# Fitting a minibinder to 6-carboxy-5,6,7,8-tetrahydropterin synthase

The binder covers a patch of strands and loops on 6-carboxy-5,6,7,8-tetrahydropterin synthase from Bacteroidota, where hydrophobic side chains lie beside polar ones and exposed backbone. All structures here are modeled, and every effect on binding is a prediction drawn from them rather than a measurement.

Target sequence, possibly a single domain: MYSHHKVRVTKEFSFEMAHALEGYDGKCRNIHGHSYHLSVTIIGTPINNLNNPKNGMVMDFGDLKGIVERVVIEPLDHSLVLFEESEFKKGIKNCSGQLVVFKPYNPTCENLIIDFARQIRFALPGGAQLHSLKLRETQTGYAEWHASDNGT

Starting 65-residue binder: MSELAKEVIKVVEKEKADPELAEALKKLIREGRFDAPKSLTAKFLFIFYANGLITAEEFEELLER

Predicted structure:
């Protein structure tokens, strides 16, 4: 086995989420909901250690699933995500339940994927390296975040 | 216990909402300002219904918009 080879492994996730974009100047200033699709790609050399129960893996897909579900999916699935300084805050100001999530940024696809990259990188075990994320917001639109673009 | 009752219990134990959220979202839906897949809208409305914040009649009305 060539243990020096780098391999990318990807796990895909979906969740549904509504958001409103503060200061949006397009046709729609409404709350929008989407079925998001997130691809999470880890890069590394397969483990080469017969005493390791993960021998031959770059990363166990079950472990990756658990991390992404905890830091991305569970907090956001079936939620309304709003900028904490948005006009909607006035009408929903006392809501602290799981249904409304306030973010310190305008929750665009771009800002969401940046936030996801930060949270996933912090939660990954040592030796696992986040290569890239792809967050599809609509059938025709997605954002990508790549570690190589960001010095990480 | 009926399947509906089991689903209501699961939602109440997992997803909580308050009256202000329910009233704000009802207003947005009636005004055509909540643009989401019907599956997502139905889940919000079911959470409100399960928490006693909307009636079954309101659930049906709002989902059909």
């Amino acid at each position: 086995m060539y243990s020096h080879h780098k391999v990318r492994v990807t796990k895909e996730f979906s969740f549904e989420m509504a958001h409103a974009l503060e200061g949006y100047d397009g046709k729609c200033r409404n709350i929008h909901g989407h079925s998001y699709h997130l691809s999470v790609t880890i890069i590394g050399t397969p483990i080469n250690n017969l005493n390791n129960p993960k021998n031959g893996m770059v990363m166990d897909f079950g472990d990756l699933k658990g991390i992404v579900e905890r830091v991305v999916i569970e907090p956001l699935d079936h939620s309304l995500v709003l900028f904490e300084e948005s006009e909607f805050k006035k009408g929903i100001k006392n809501c602290s339940g799981q249904l409304v999530v306030f973010k310190p940024y305008n929750p665009t696809c771009e800002n969401l994927i940046i936030d996801f990259a930060r949270q996933i990188r912090f939660a990954l075990p040592g030796g696992a390296q986040l290569h890239s994320l792809k967050l599809r917001e609509t059938q025709t639109g997605y954002a990508e975040w790549h570690a190589s673009d960001n010095g990480t | 216990m009926s399947e509906l009752a089991k689903e209501v219990i699961k939602v109440v134990e997992k997803e909580k909402a308050d009256p202000e959220l329910a009233e704000a979202l009802k207003k947005l839906i009636r005004e055509g300002r909540f643009d989401a897949p019907k599956s997502l809208t139905a889940k919000f409305l079911f959470i409100f219904y399960a928490n006693g914040l909307i009636t079954a009649e309101e659930f049906e009305e709002l989902l059909e918009r």

Initially, the binder's helix 2 rests on target Ile92, Leu99 and Val100. Its central loop hydrogen-bonds to the backbone of target Ile31 and Gly33, and helix 3 spans target Glu16, His78 and Leu80.

Each candidate is made from, and compared with, the best design so far, called the parent. Residues belong to the binder unless marked as the target's.

## The core and its rim

Problem: Ala17 grazes target Leu99, while Leu40 packs against target Glu16, Met17, Ala18 and His78. After Ala17 to Met and Leu40 to Lys, how does binding compare with the parent's?

Solution: It is predicted to be worse, and no reliable pose emerges. Lysine may put a charge in too enclosed a spot despite the nearby glutamate, though methionine could also be responsible.

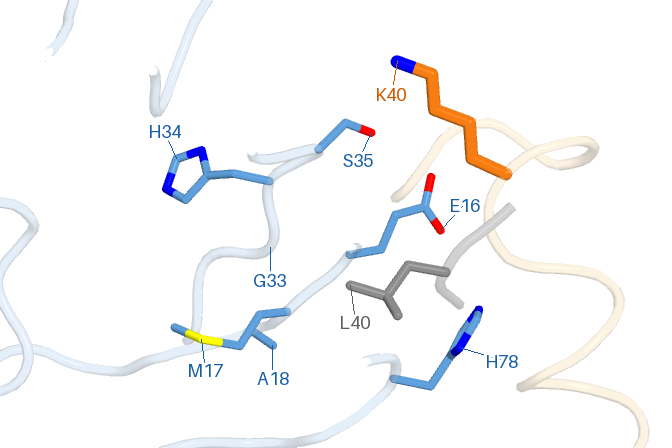
Leu40 to Lys on the parent's pose near target Glu16, Met17 and His78, with the old side chain gray, the new one orange and target residues blue. These views use one predicted model apiece and draw its polar contacts as dashes; the discussion ignores those that don't recur across predictions.

Problem: Ala24 makes no lasting contact, and Ala36 sits against target Gly33. Should we expect Ala24 to Ser and Ala36 to Leu to boost binding?

Solution: No, a decline is predicted, and the binder's placement is uncertain. Leucine may crowd the central loop, or serine may weaken helix 2.

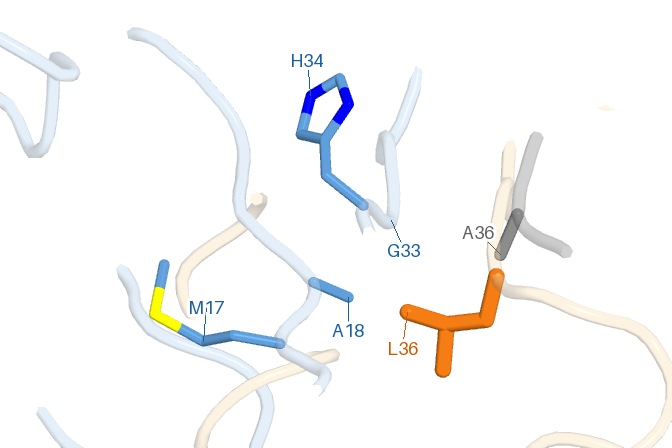
Ala36 to Leu on the parent's pose, near target Ala18 and Gly33.

Problem: Glu15 brushes target Leu99, and Glu20 skims target Gly91, Ile92 and Lys93. Do Glu15 to Gln and Glu20 to Arg cost any binding?

Solution: Yes, the model predicts a loss and settles on no pose. Both substitutions remove negative charge, and arginine might be repelled by target Lys93.

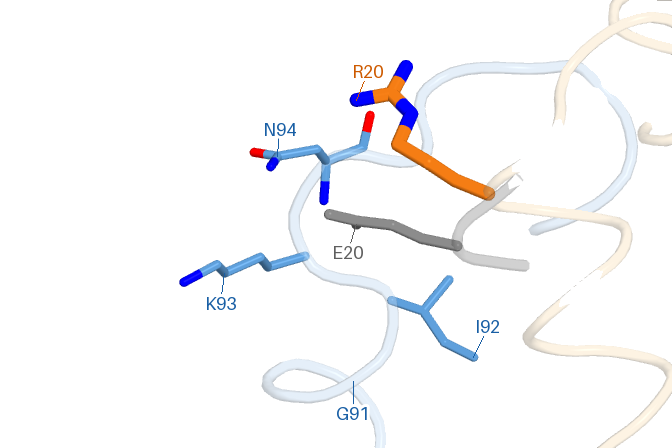
Glu20 to Arg on the parent's pose, near target Ile92 and Lys93.

Problem: Lys16 only grazes target Leu99. Arg33 leans on target Asn30 and makes a backbone hydrogen bond with target Ile31. What happens with Lys16 to Phe and Arg33 to Thr?

Solution: Predicted binding deteriorates, with no dependable pose. Short, branched threonine may lose arginine's packing or distort the loop, but the phenylalanine's share is unknown.

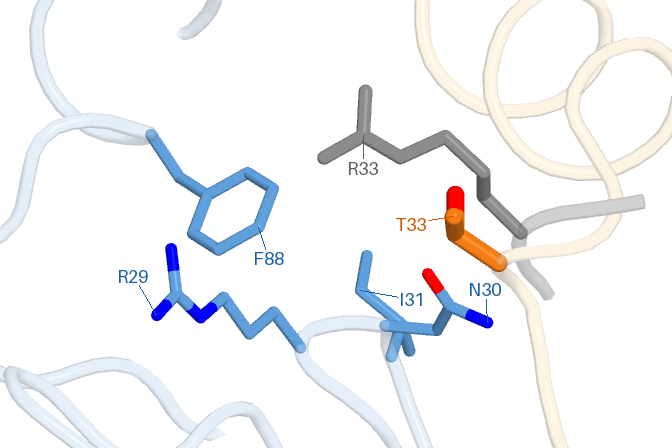
Arg33 to Thr on the parent's pose, near target Asn30 and Ile31.

Problem: Asp18 rests on target Cys95, Leu40 on target Glu16 through Ala18 and His78, and Lys43 on target His78. Are Asp18 to Ser, Leu40 to Val and Lys43 to Leu a good idea?

Solution: A bad idea, by prediction: binding drops and the pose is unresolved. Three contacting residues change together, so none can be singled out. The starting design remains the parent.

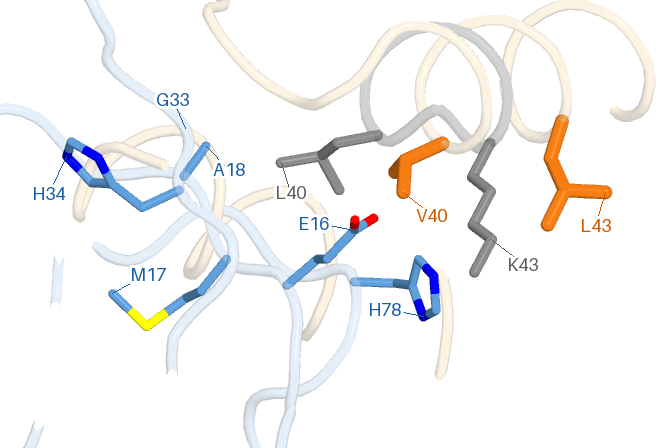
Leu40 to Val and Lys43 to Leu on the parent's pose, near target Glu16 and His78.

## The central loop and its flanking helices

Problem: Val11 has no regular target partner, Ala36 meets target Gly33, and Leu40 covers target Glu16 through Ala18 and His78. How does a candidate with Val11 to Ser, Ala36 to Pro and Leu40 to Val compare?

Solution: It is predicted to bind better and becomes the parent. Pro36 packs on target Ala18, Val40 keeps target Glu16 and His78, and Ser11 stays clear. Leu28 gains target Phe88, Pro37 gains target Glu16, and Ser39 hydrogen-bonds to target His78, although Asp35 loses its bond to target Gly33.

Proline may stiffen the loop in a useful shape. Val40 also appeared in the previous candidate, so the accompanying substitutions evidently matter.

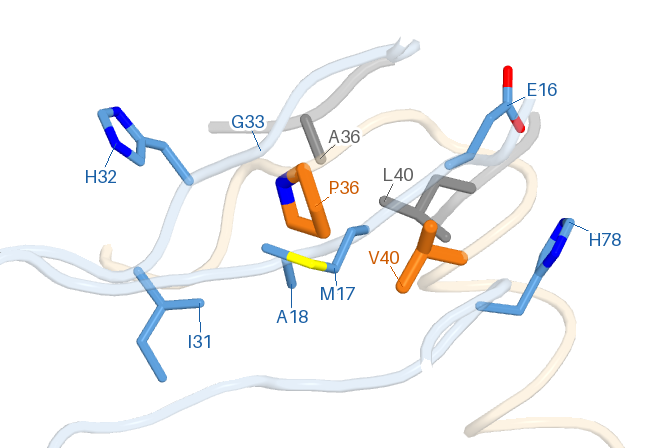
Leu40 to Val and Ala36 to Pro, near target Glu16, Ala18 and His78.

Problem: Leu28 lies against target Phe88, and Pro37 against target Glu16, Gly33 and His34. Should Leu28 to Ile and Pro37 to Lys boost binding?

Solution: No, expect a steep decline; the model finds no convincing pose. Lysine gives up the ring that probably holds the loop in shape, while isoleucine's earlier branch may fit the phenylalanine poorly.

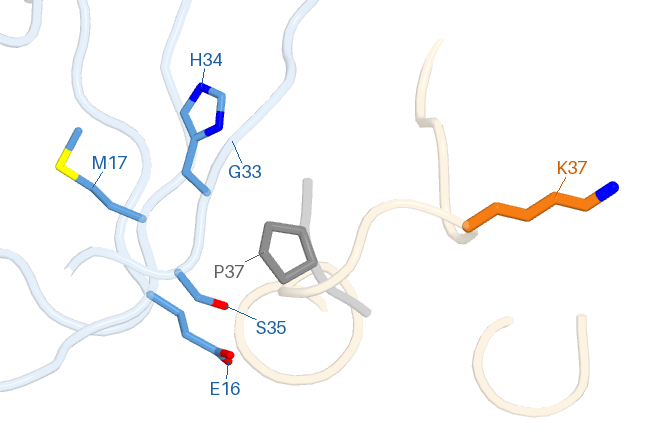
Pro37 to Lys on the parent's pose, near target Glu16, Gly33 and His34.

Problem: Glu3 has no steady partner. Leu21 contacts target Ile92, Cys95, Leu99 and Val100, Ala24 skims target Gly91 and Ile92, and Ile47 meets target Leu99. Do Glu3 to Lys, Leu21 to Phe, Ala24 to Ile and Ile47 to Val cost anything?

Solution: No, predicted binding gains, and all four carry forward. Phe21 keeps leucine's partners and reaches target Leu80, Ile24 settles on target Gly91, and Val47 retains target Leu99. Lys3 still has no steady partner, while Lys43 adds a bond to the backbone of target His78. Fuller coverage of the hydrophobic patch is a plausible reason.

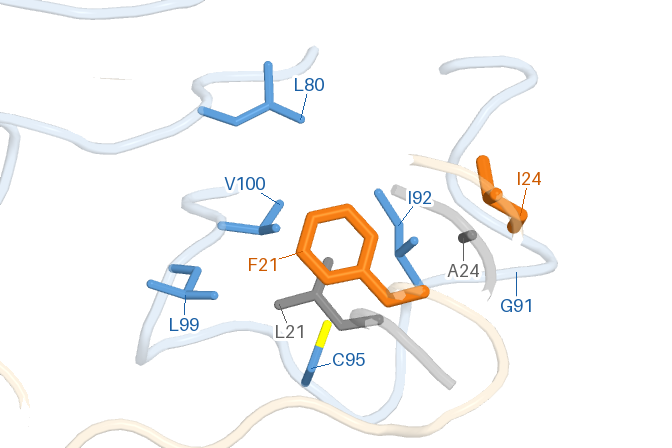
Leu21 to Phe and Ala24 to Ile, near target Leu80, Gly91 and Ile92.

Problem: Lys3 stays off the target, Asp18 brushes target Gly91, Asn94 and Cys95, and Phe21 covers the patch around target Leu80 and Ile92. What happens with Lys3 to Glu, Asp18 to Asn and Phe21 to Leu?

Solution: Predicted binding deteriorates sharply, with no trustworthy pose. This fits a role for the aromatic ring, although the two changes in charge could matter too.

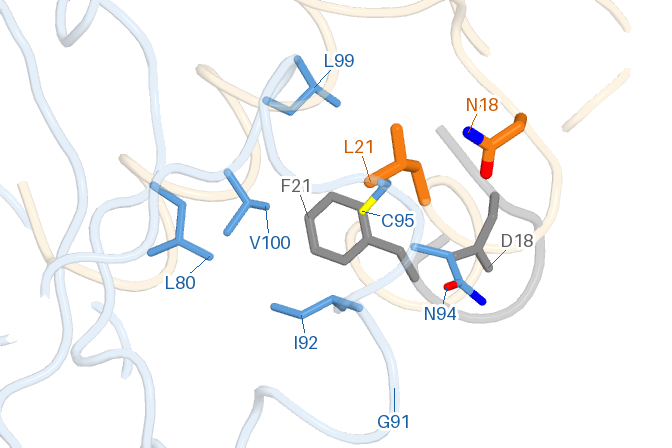
Phe21 to Leu and Asp18 to Asn on the parent's pose, near target Leu80, Ile92 and Asn94.

Problem: Phe34 packs against target Ile31, and Pro36 against target Ala18. Are Phe34 to Tyr and Pro36 to Leu a good idea?

Solution: A bad idea: computed binding drops steeply and the placement is unclear. Both candidates with Leu36 fare poorly, suggesting that this position needs a compact residue. Tyrosine's hydroxyl may also be awkward beside a hydrophobic partner.

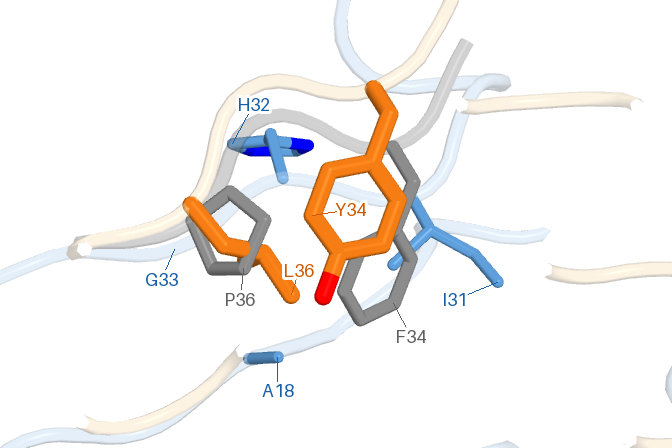
Pro36 to Leu and Phe34 to Tyr, near target Ala18 and Ile31.

Problem: Lys16 rests on target Gln98, Phe34 on target Ile31, and Ser39 hydrogen-bonds to target Glu16 and His78. How does binding compare after Lys16 to Ala, Phe34 to Tyr and Ser39 to Leu?

Solution: It is predicted to be far worse, without a settled pose. Leucine cannot make serine's side-chain hydrogen bonds and adds bulk between polar groups. Tyr34, shared with the previous candidate, is also suspect.

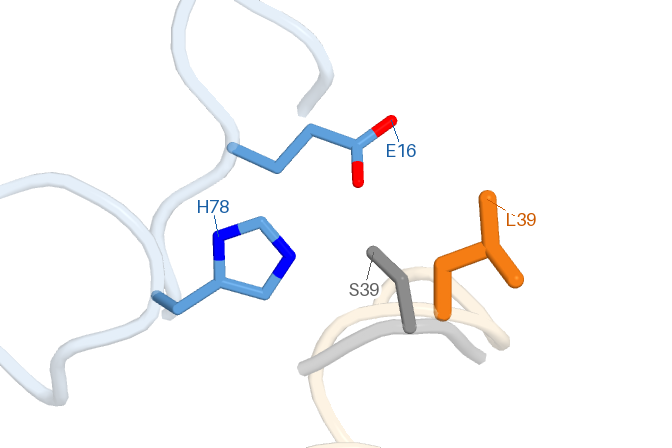
Ser39 to Leu on the parent's pose, near target Glu16 and His78.

## Helix 1 and the loop after it

Problem: Glu15 lies against target Gln98, while Asp18 grazes target Gly91, Asn94 and Cys95. Should we expect a boost from Glu15 to Asp and Asp18 to Phe?

Solution: No, a decline is predicted. Asp15 packs on target Gly97 and Leu99 and bonds to the backbone of target Gln98, and Phe18 meets target Asn94. Arg33 loses a bond to the backbone of target Arg29. With gains as well as losses, the contacts do not clearly explain the result.

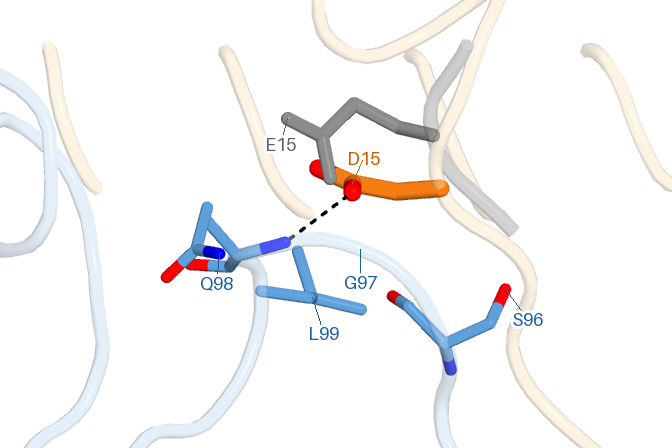
Glu15 to Asp, near target Gly97, Gln98 and Leu99.

Problem: Glu7 makes no lasting contact, and Ala17 skims target Cys95 and Leu99. Do Glu7 to Lys and Ala17 to Pro cost any binding?

Solution: No, the model predicts a gain, making this the parent. Lys7 bonds to the backbone of target Glu74 and packs on target Asp77, while Pro17 rests on target Leu99. Leu4 now meets target His78, and Glu15 packs and hydrogen-bonds with target Ser96. A positive charge probably suits this acidic stretch, and proline may steady the loop.

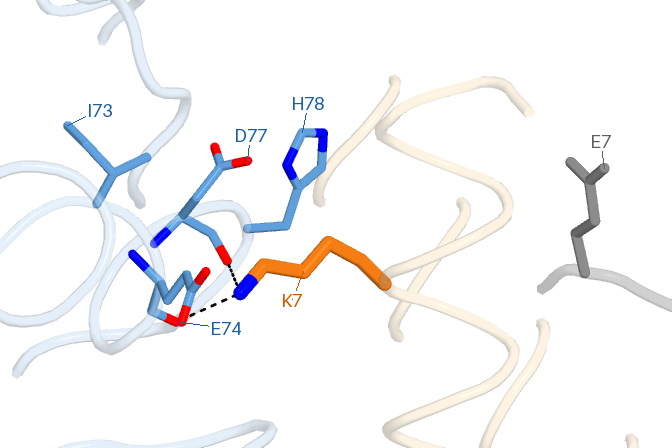
Glu7 to Lys near target Glu74 and Asp77, with the old binder laid onto the new pose.

Problem: Lys16 now lacks a steady partner, and Glu20 only brushes target Gly91. What happens with Lys16 to Arg and Glu20 to Leu?

Solution: Predicted binding deteriorates greatly, and no reliable pose remains. Such sparse contacts do not explain the loss; these residues may matter to the binder's own shape.

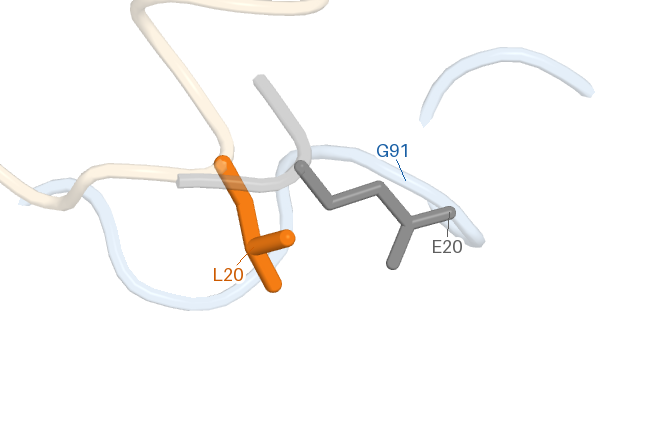
Glu20 to Leu on the parent's pose, near target Gly91.

Problem: Lys7 engages target Glu74 and Asp77. Glu15 hydrogen-bonds to target Ser96 and along the backbone from there to Leu99. Are Lys7 to Glu and Glu15 to Gln a good idea?

Solution: A bad idea, as modeled binding drops. Glu7 loses steady contact, and Gln15 merely grazes target Ser96 and Leu99. Leu4 leaves target His78, and Lys43 loses its bond to target Gln98. Glutamate at 7 is probably repelled, while neutral glutamine may hold backbone NH groups less well than a carboxylate.

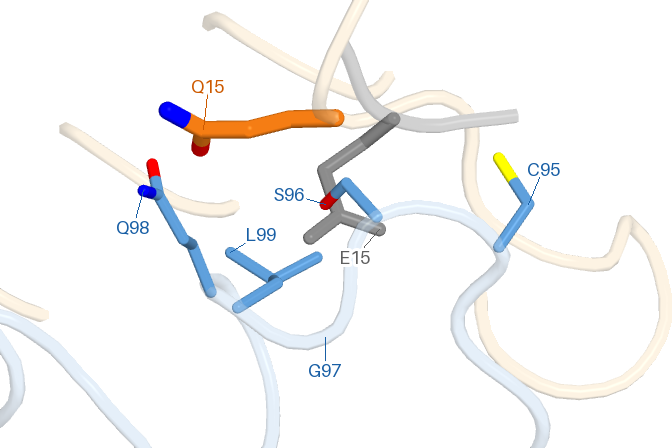
Glu15 to Gln, near target Ser96 through Leu99.

## Around target His78

Problem: Lys7 meets target Glu74 and Asp77, and Arg33 bonds to target Arg29, Asn30 and Ile31. Lys43 packs on target His78 and bonds to the backbone of target His78 and Gln98. How does binding compare after Lys7 to Pro, Arg33 to Lys and Lys43 to Phe?

Solution: It is predicted to be far worse. Pro7 hardly reaches target Asp77. Lys33 packs on target Cys28 and Asn30 but keeps only the bond to target Ile31. Phe43 packs on target His78 and Leu99, and Phe21 regains target Leu80, yet Glu15 loses contacts with target Ser96 and Gln98. Proline may disrupt helix 1, and lysine lacks arginine's broad hydrogen-bonding group.

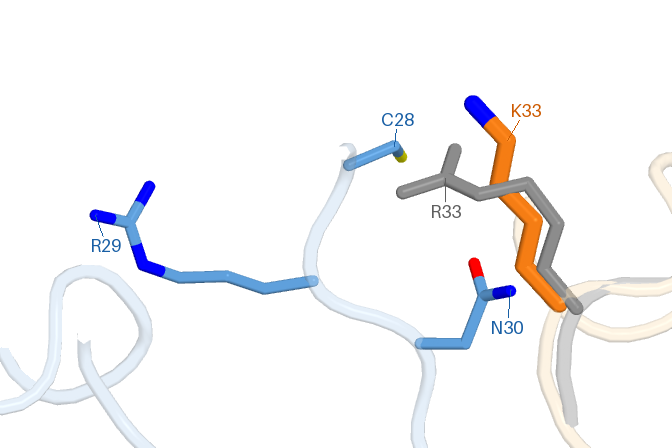
Arg33 to Lys, near target Cys28, Arg29 and Asn30.

Problem: Lys43 packs on target His78 and bonds to the backbone of target His78 and Gln98, while Phe46 has no regular partner. Should Lys43 to Ala and Phe46 to Leu boost binding?

Solution: Yes, a boost is predicted, and both are kept. Ala43 still touches target His78, and Leu46 stays clear. Lys7 leaves its packing on target Asp77 and bonds to the backbone of target Gln98. Asp18 gains target Asn94, while Glu15 loses bonds to target Gln98 and Leu99. Alanine may make room for Lys7, though leucine's contribution is not isolated.

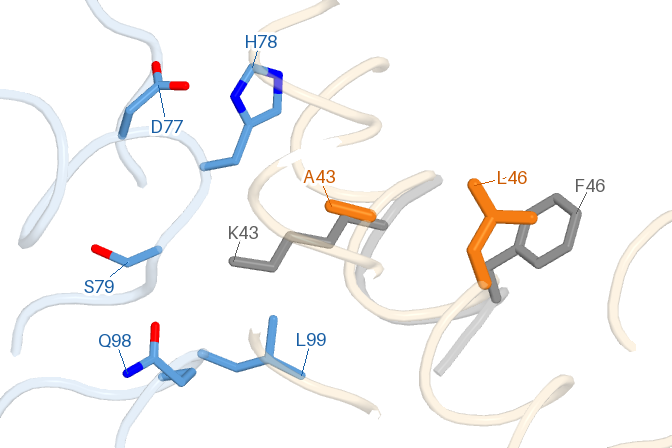
Lys43 to Ala and Phe46 to Leu, near target His78, Gln98 and Leu99.

## What this target wants

That last candidate is the best overall, with a confidently modeled interface and predicted binding far better than the starting design's.

Final sequence: MSKLAKKVIKSVEKEKPDPEFAEILKKLIREGRFDPPKSVTAAFLLVFYANGLITAEEFEELLER

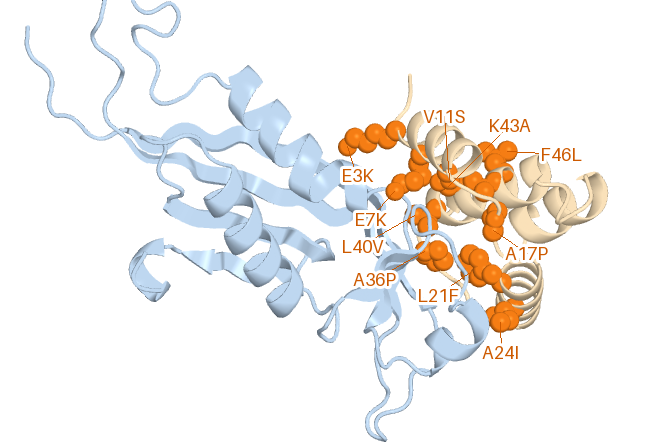
The final complex, with the target pale blue, the binder pale orange and side chains that differ from the start as orange spheres.

The substitutions come in groups, so preferences at single positions are inferences. The predictions favor hydrophobic cover over target Leu80, Phe88, Gly91, Ile92, Leu99 and Val100, supplied by aromatic Phe21 and Phe44 with aliphatic Ile24, Leu28 and Val47.

In the central loop, they favor compact prolines at 36 and 37, Phe34 on target Ile31, and Arg33 beside target Arg29 and Asn30. The backbone of Arg33 and Asp35 pairs with target Ile31. Near target His78, small residues do well: hydrogen-bonding Ser39, with Val40 and Ala43.

Along helix 1 and its loop, the models favor lysines at 3 and 7 near target Asp77, Glu15 against target Ser96, Pro17 in the turn, and Asp18 bonding to target Asn94.

They disfavor candidates with leucine at 36 or 39, lysine at 37 or 40, tyrosine at 34, bulky hydrophobic residues at 43, or proline or glutamate in place of Lys7. Every candidate that replaces Glu15, Lys16, Asp18, Glu20 or Arg33 is also predicted to bind worse, even where the original residue scarcely touches the target.